The target was the phage gp6-like head-tail connector protein from Macrococcus.

Target sequence: MNLDTIKKHMKVTFDFDDEIINEYLKWAEAEIKDSVSTDPKRDESFFYDNSIYDRAVVLLVTHFYENRKAITDKPQFNLIYGVKSAVLKLRLAYQREMNTNEV

Starting nanobody, numbered sequentially along the chain: QVQLVESGGGLVQAGGSLRLSCAASGSDFIPGRMGWYRQAPGKQREVVATSNLLGFAYYADSVKGRFTISRDNDKNTVDLQMNNLKPEDTADYYCRAVLLSGSGGLYDYWGQGTQVTVSS

All structures and binding effects here are model predictions, so experiments might show something different.

## Trial 1

L54I and F56G altered CDR2, where Leu54 lay against target Ile80 and Val83, and Phe56 against target Ser35, Lys84, Val87, Leu88 and Arg91. V98F replaced a CDR3 contact with target Trp27. Introducing these mutations gave much looser predicted binding than the start, with no reliable pose. Glycine probably left the broad surface under Phe56 uncovered, though the effects could not be separated.

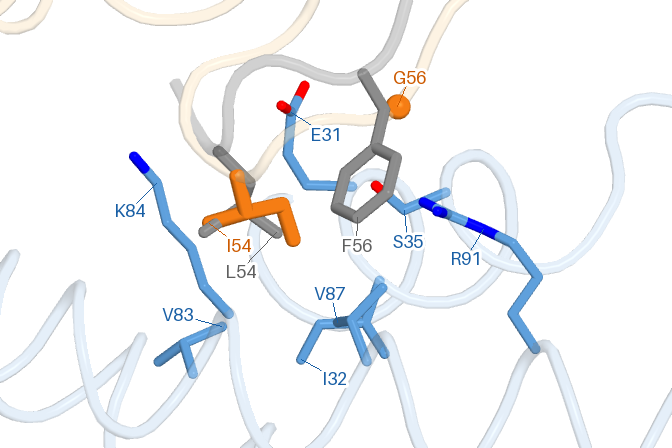
L54I and F56G near target Val83, Val87 and Arg91, with old side chains gray, new ones orange and target residues blue. Here and below, any dashes link polar atoms that lie close in one sampled model; the text counts only contacts that most of the models share.

## Trial 2

R33V removed a CDR1 salt bridge to target Glu31, L53I changed a CDR2 contact with target Leu60, Phe64 and Ile80, and F56Q replaced the ring beside target Val87. Affinity was estimated to be far below that of the start. No dependable pose emerged, perhaps because polar glutamine covered a greasy surface poorly.

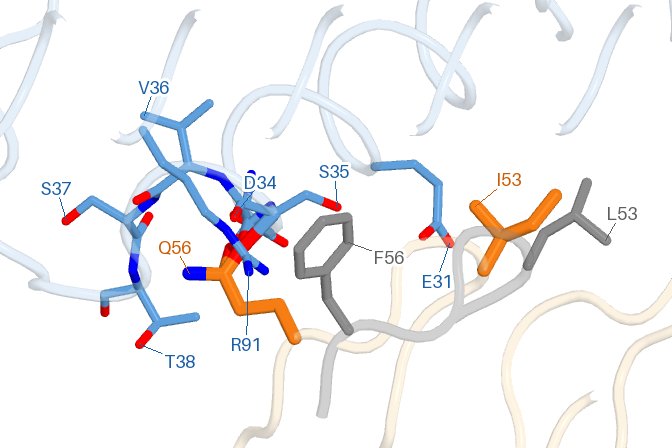
F56Q and L53I with target Glu31, Ser35 and Arg91.

## Trial 3

L53F enlarged the residue beside target Leu60 and Phe64. In CDR3, G102D changed a glycine grazing target Arg68 and Lys69, and L106V shortened a contact with target Tyr24 and Trp27. This binder matched the start in predicted binding. In a shifted pose, Phe53 added target His63 and a backbone hydrogen bond to target Glu31, while Val106 lost target Tyr24. Gains and losses may have cancelled.

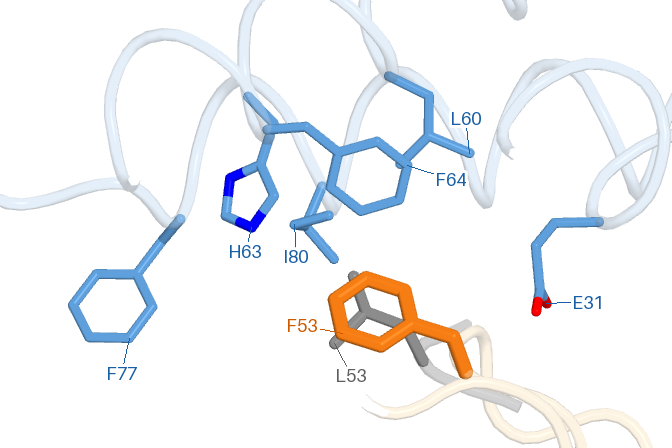
L53F with target Leu60, His63, Phe64 and Ile80.

## Trial 4

D28S, R33P and V98F changed residues touching target Ile71, Glu31 and Trp27, respectively. Predicted affinity was retained. Ser28 hydrogen-bonded to the target's Ile71 backbone, Pro33 rested on target Trp27 and Glu31, and Phe98 made little contact. The salt bridge to target Glu31 appeared dispensable.

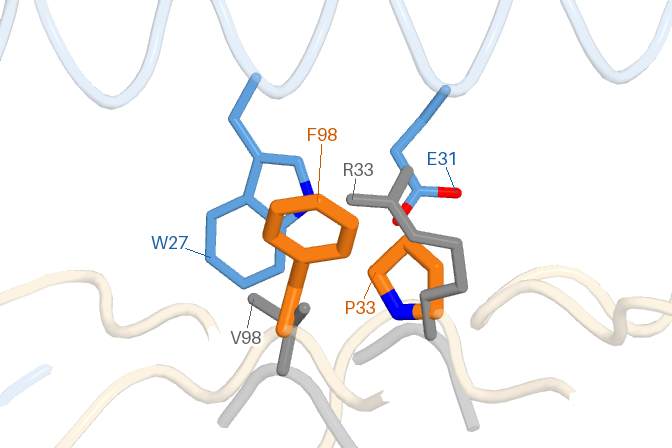
R33P and V98F with target Trp27 and Glu31.

## Trial 5

D28S and R33P, again facing target Ile71 and Glu31, came with Y58H, at a CDR2 contact with target Thr38. Computed binding strength seemed level with the start. Ser28 only brushed the target, Pro33 met target Trp27, and His58 kept the Thr38 contact, suggesting that a smaller ring sufficed there.

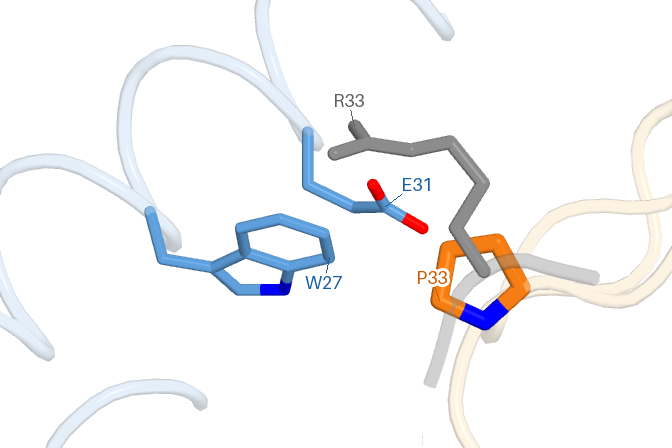
R33P with target Trp27 and Glu31.

## Trial 6

F29L changed a CDR1 residue without steady target contact, R33H replaced the partner of target Glu31, and L54V shortened the side chain on target Ile80 and Val83. With these mutations, predicted binding became much looser and the pose uncertain. Since proline had been tolerated at 33, valine's shorter reach or altered loop support from Leu29 seemed likelier causes than the lost charge.

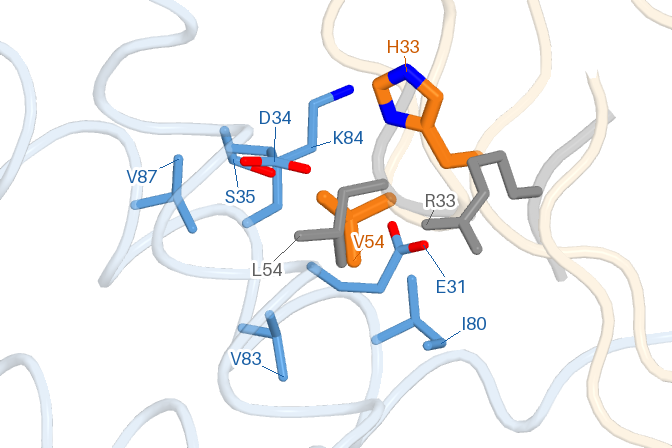
L54V and R33H with target Glu31, Ile80 and Val83.

## Trial 7

G32I added a side chain where CDR1 skimmed target Trp27. L53I altered the contact with target Leu60, Phe64 and Ile80, and L106Q that with target Tyr24 and Trp27. Estimated affinity stayed close to that of the start. Ile53 kept only target Ile80 and Gln106 only target Trp27, but Ile32 settled against target Trp27 and Phe64, possibly compensating. L53I was thus tolerable in some combinations.

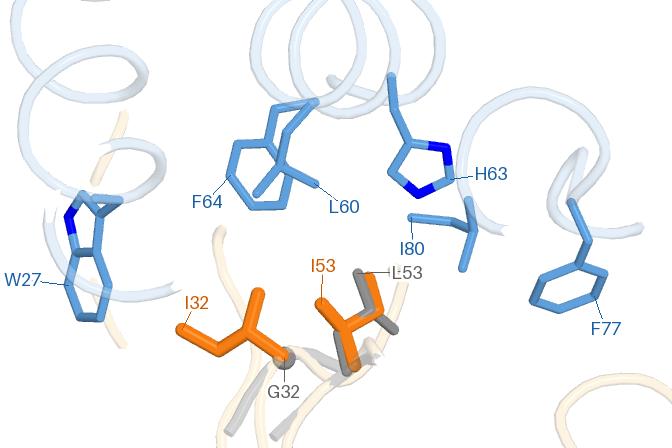
L53I and G32I with target Trp27, Phe64 and Ile80.

## Trial 8

R33G removed the side chain paired with target Glu31, L54F put a ring beside target Ile80 and Val83, and L106I reshaped the contact with target Tyr24 and Trp27. This binder underperformed the start in predicted binding and lacked a reliable pose. Position 106 had accepted other residues, so a poor fit at 54 or a more flexible CDR1 was more suspect.

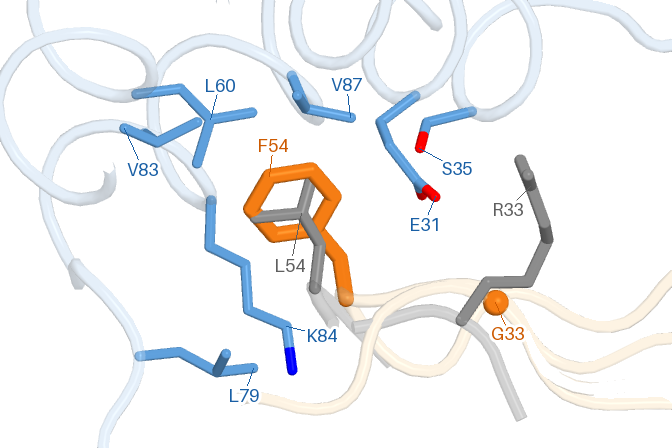
L54F and R33G with target Glu31, Leu60 and Val83.

## Trial 9

D28W and I30L changed CDR1, where Asp28 touched target Ile71 and Ile30 touched target Asn67 and Pro75. L54N replaced the leucine on target Ile80 and Val83. Predicted affinity was greatly diminished, and no placement was convincing. Burying a polar amide against nonpolar residues was a plausible cost, as was the bulk of tryptophan.

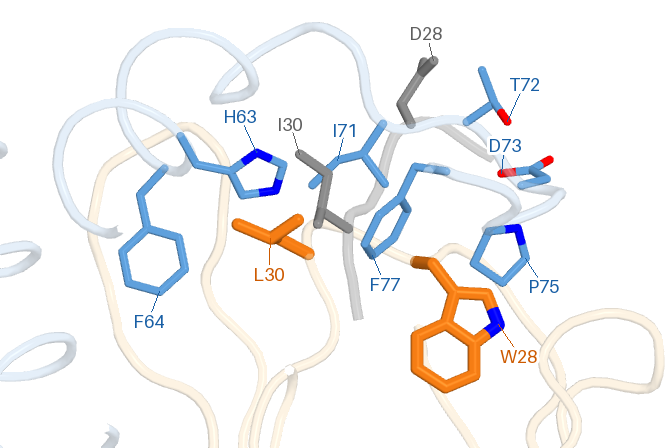
I30L and D28W with target Phe64, Ile71 and Pro75.

## Trial 10

N52T changed a CDR2 residue hydrogen-bonded to target Ser35. It came with L53F, beside target Leu60, Phe64 and Ile80, and G102R, near target Arg68 and Lys69. Predicted binding strength seemed higher than for the start, making this the best design so far, and all three mutations were carried forward.

In a shifted pose, Thr52 kept the hydrogen bond and also pressed against target Asp34 and Ser35. Phe53 lay among target Trp27, Phe64 and Ile80, while Arg102 formed hydrogen bonds with target Tyr24 and Asn67. Binder Arg33 traded its salt bridge to target Glu31 for one to Asp34. L53F had brought no net gain in trial 3, so its companions probably mattered.

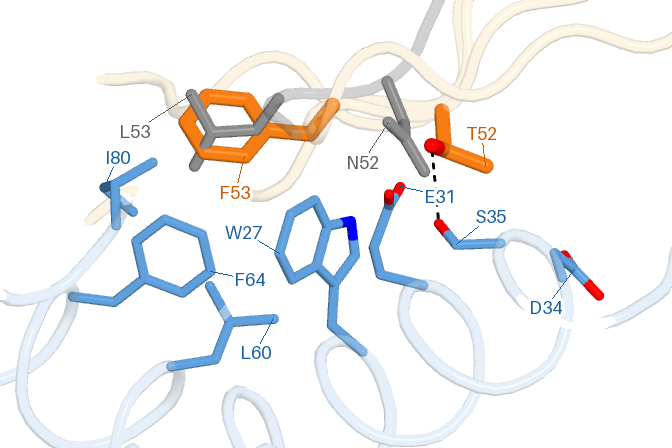
L53F and N52T with target Trp27, Asp34, Ser35 and Phe64.

## Trial 11

T52N and R102G reversed the mutations facing target Ser35 and Asn67, while G105S changed a CDR3 glycine grazing target Glu23. Introducing them gave far looser predicted binding than the best design so far, without a trustworthy pose. The recently gained contacts may have been missed, or serine may have distorted the loop.

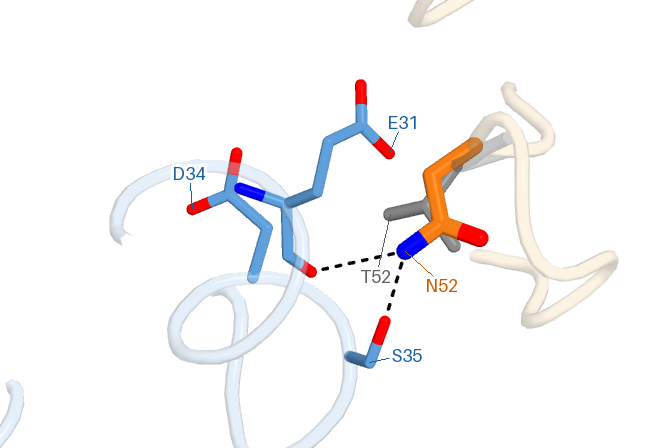
T52N with target Glu31, Asp34 and Ser35.

## Trial 12

R33N removed the salt bridge to target Asp34, T52K lengthened the residue on target Asp34 and Ser35, and Y58Q replaced the ring on target Thr38. Affinity was estimated to be far lower than that of the best design so far. The pose was unresolved, and lysine may have been too long for threonine's place.

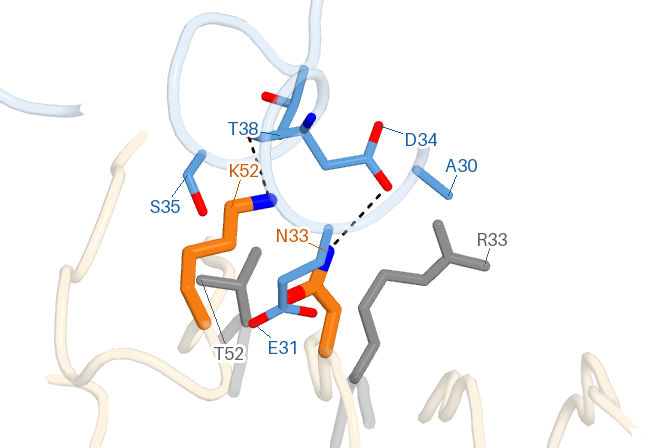
T52K and R33N with target Glu31, Asp34 and Ser35.

## Trial 13

R33P replaced the partner of target Asp34, F53L removed the ring among target Trp27, Phe64 and Ile80, and R102G the side chain reaching target Asn67. This binder fell short of the best design so far in predicted binding. The pose moved, Pro33 and Gly102 hardly met the target, and Leu53 contacted only target Glu31. Thr52 apparently could not sustain the improvement without these partners.

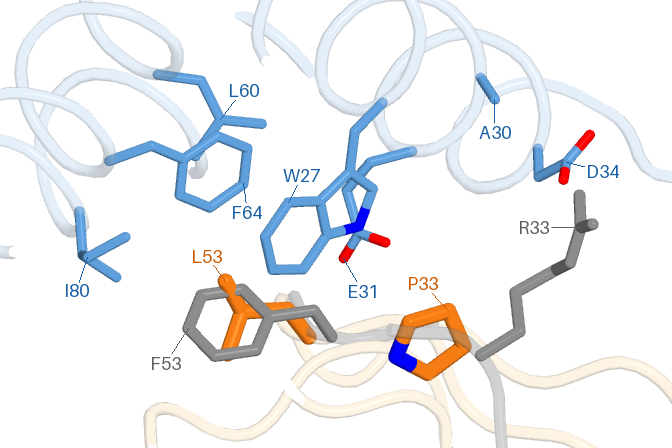
F53L and R33P with target Trp27, Glu31, Asp34 and Phe64.

## Trial 14

A57E changed a CDR2 residue with no steady target contact, Y58N replaced the ring on target Thr38, and L100Y a CDR3 leucine on target Tyr24 and Trp27. Predicted affinity improved greatly, and all three mutations were kept in what became the best design so far.

The backbone of Glu57 hydrogen-bonded to target Arg91, so its charge was not clearly involved. Asn58 bridged target Arg91 and the target's Asp34 backbone, and binder Thr50 now bonded to target Thr38. Tyr100 lay on target Trp27 and hydrogen-bonded to target Glu31, though Arg102 lost its bond to target Asn67. Well-placed polar groups around the nonpolar center probably produced the gain, but no mutation was tested alone.

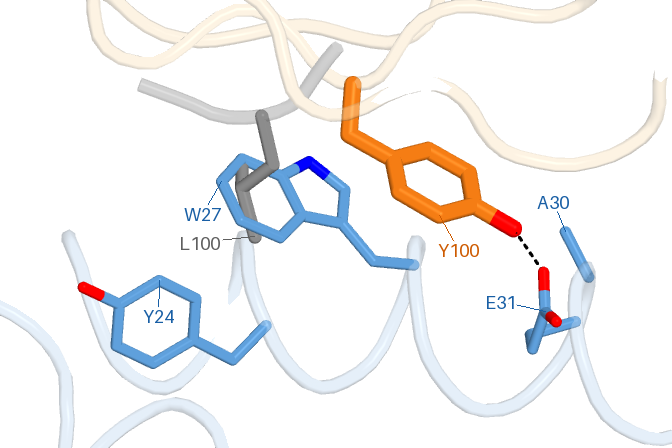
L100Y with target Tyr24, Trp27 and Glu31.

## Trial 15

L54M changed the leucine now on target Glu31, Leu60 and Val83, Y100H the ring spanning target Trp27 and Glu31, and G104L a CDR3 glycine skimming target Glu23. Computed binding strength seemed far lower than for the best design so far. Met54 lost target Leu60, His100 lost the bond to target Glu31, and Leu104 found no steady partner. Binder Gly105 also lost its backbone bonds to target Glu23 and Trp27, suggesting a disturbed loop.

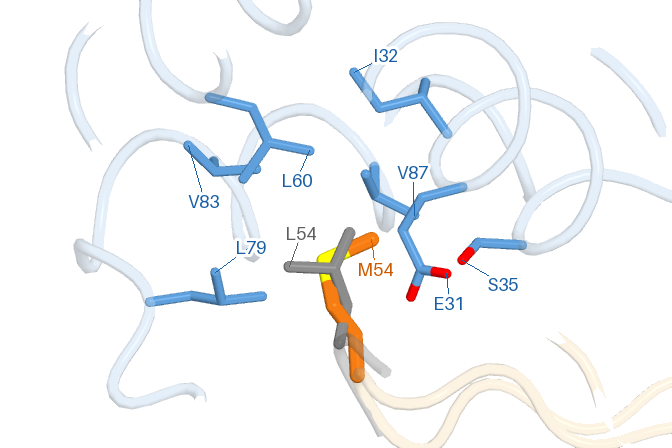
L54M with target Glu31, Leu60 and Val83.

## Trial 16

R33Y replaced the arginine touching target Asp34 and Thr38, while S101T and R102T changed CDR3 residues that only brushed target Trp27. With these mutations, predicted binding was much looser than for the best design so far. Tyr33 touched target Asp34 without a salt bridge, and Thr102 met target Ile71. Binder Thr50 and Tyr100 lost their hydrogen bonds, so a weakened polar network was a likely cause.

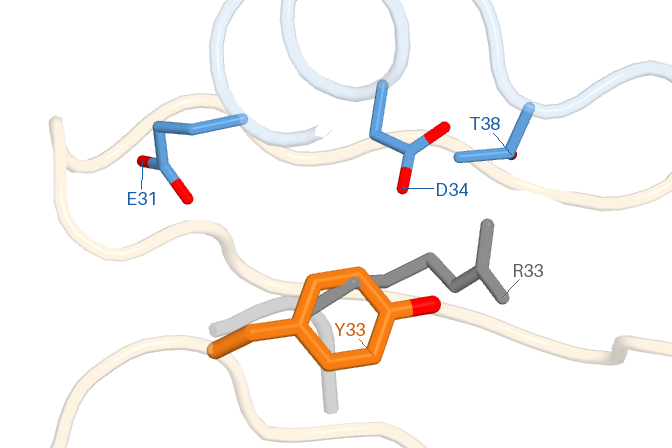
R33Y with target Glu31, Asp34 and Thr38.

## Trial 17

T52N, F53L and E57A restored starting residues at contacts with target Asp34 and Ser35, Glu31 and Phe64, and Arg91, respectively. Estimated affinity was far below that of the best design so far. In a shifted pose, Asn52 kept only its hydrogen bond, Leu53 touched target Phe64 and Ile80, and Ala57 had no steady contact. Binder Thr50 also left target Thr38, suggesting that CDR2 worked as a unit.

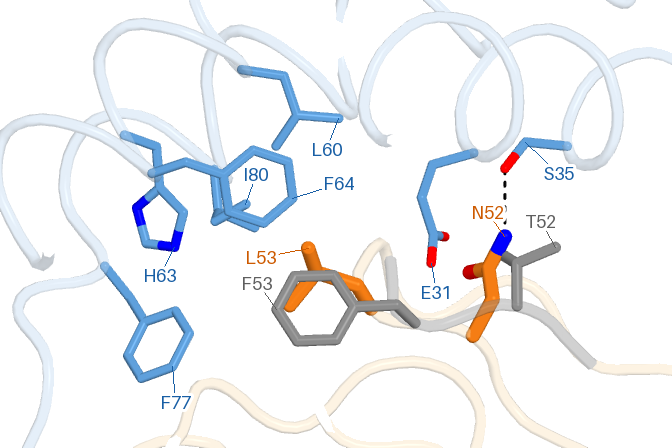
F53L and T52N with target Glu31, Ser35, Phe64 and Ile80.

## Trial 18

T52Y enlarged the residue on target Asp34 and Ser35, F56V shrank the one on target Val87 and its neighbors, and G105D replaced the glycine bonded to target Glu23 and Trp27. This binder greatly underperformed the best design so far in predicted binding, with no credible pose. Crowding at 52, lost coverage at 56 and repulsion from target Glu23 were all possible.

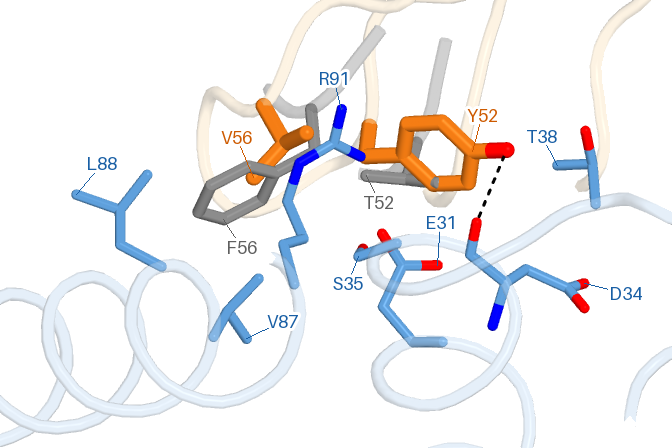
F56V and T52Y with target Asp34, Ser35, Val87 and Arg91.

## Trial 19

D28S changed a residue no longer in steady contact, N58H the bridge between target Asp34 and Arg91, and Y100L the ring bonded to target Glu31. Predicted affinity was greatly diminished against the best design so far. Ser28 stayed clear, His58 rested on target Ser35 and Thr38, and Leu100 on target Glu23, Tyr24 and Trp27. Packing apparently could not replace the lost hydrogen bonds, which fitted histidine merely matching the original Tyr58 in trial 5.

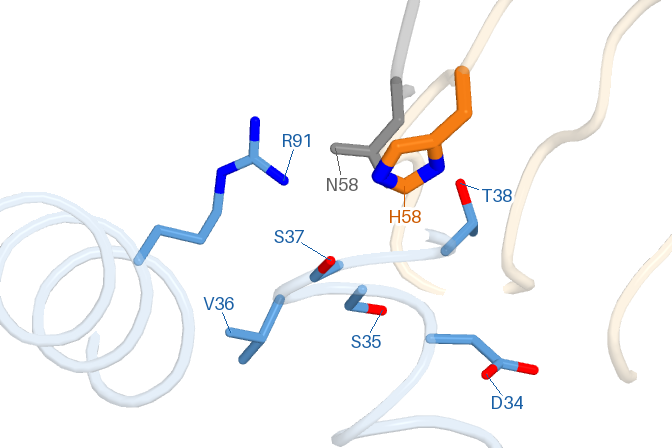
N58H with target Asp34, Ser35, Thr38 and Arg91.

## What the predictions favor

The best design overall came from trial 14 and carried N52T, L53F, A57E, Y58N, L100Y and G102R. It had a confidently modelled interface and was predicted to bind far better than the start.

Final sequence: QVQLVESGGGLVQAGGSLRLSCAASGSDFIPGRMGWYRQAPGKQREVVATSTFLGFENYADSVKGRFTISRDNDKNTVDLQMNNLKPEDTADYYCRAVLYSRSGGLYDYWGQGTQVTVSS

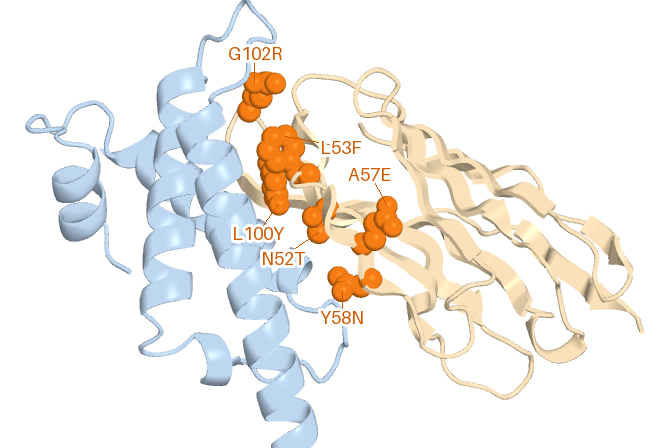
The whole final complex, with the target pale blue, the binder pale orange and side chains that differ from the start as orange spheres.

The predictions favored a nonpolar CDR2 center: Phe53 against target Phe64, Leu54 against target Leu60 and Val83, and Phe56 across target Lys84, Val87, Leu88 and Arg91. Around it they favored compact polar residues, with Thr50 at target Thr38, Thr52 at target Ser35, and Asn58 joining target Asp34 and Arg91 beside the backbone bond from Glu57. Arg33 supplied a positive partner for target Asp34. In CDR3, Tyr100 offered a ring for target Trp27 and a hydroxyl for target Glu31, while Gly105 bonded through its backbone.

Every variant that replaced Leu54 or Phe56 fared worse, as did those with long or bulky residues at 52 or side chains at 104 or 105. Because mutations always came in groups, these were patterns rather than isolated effects. The predictions argued for avoiding such changes, and against trading the hydrogen bonds at 58 and 100 for packing alone.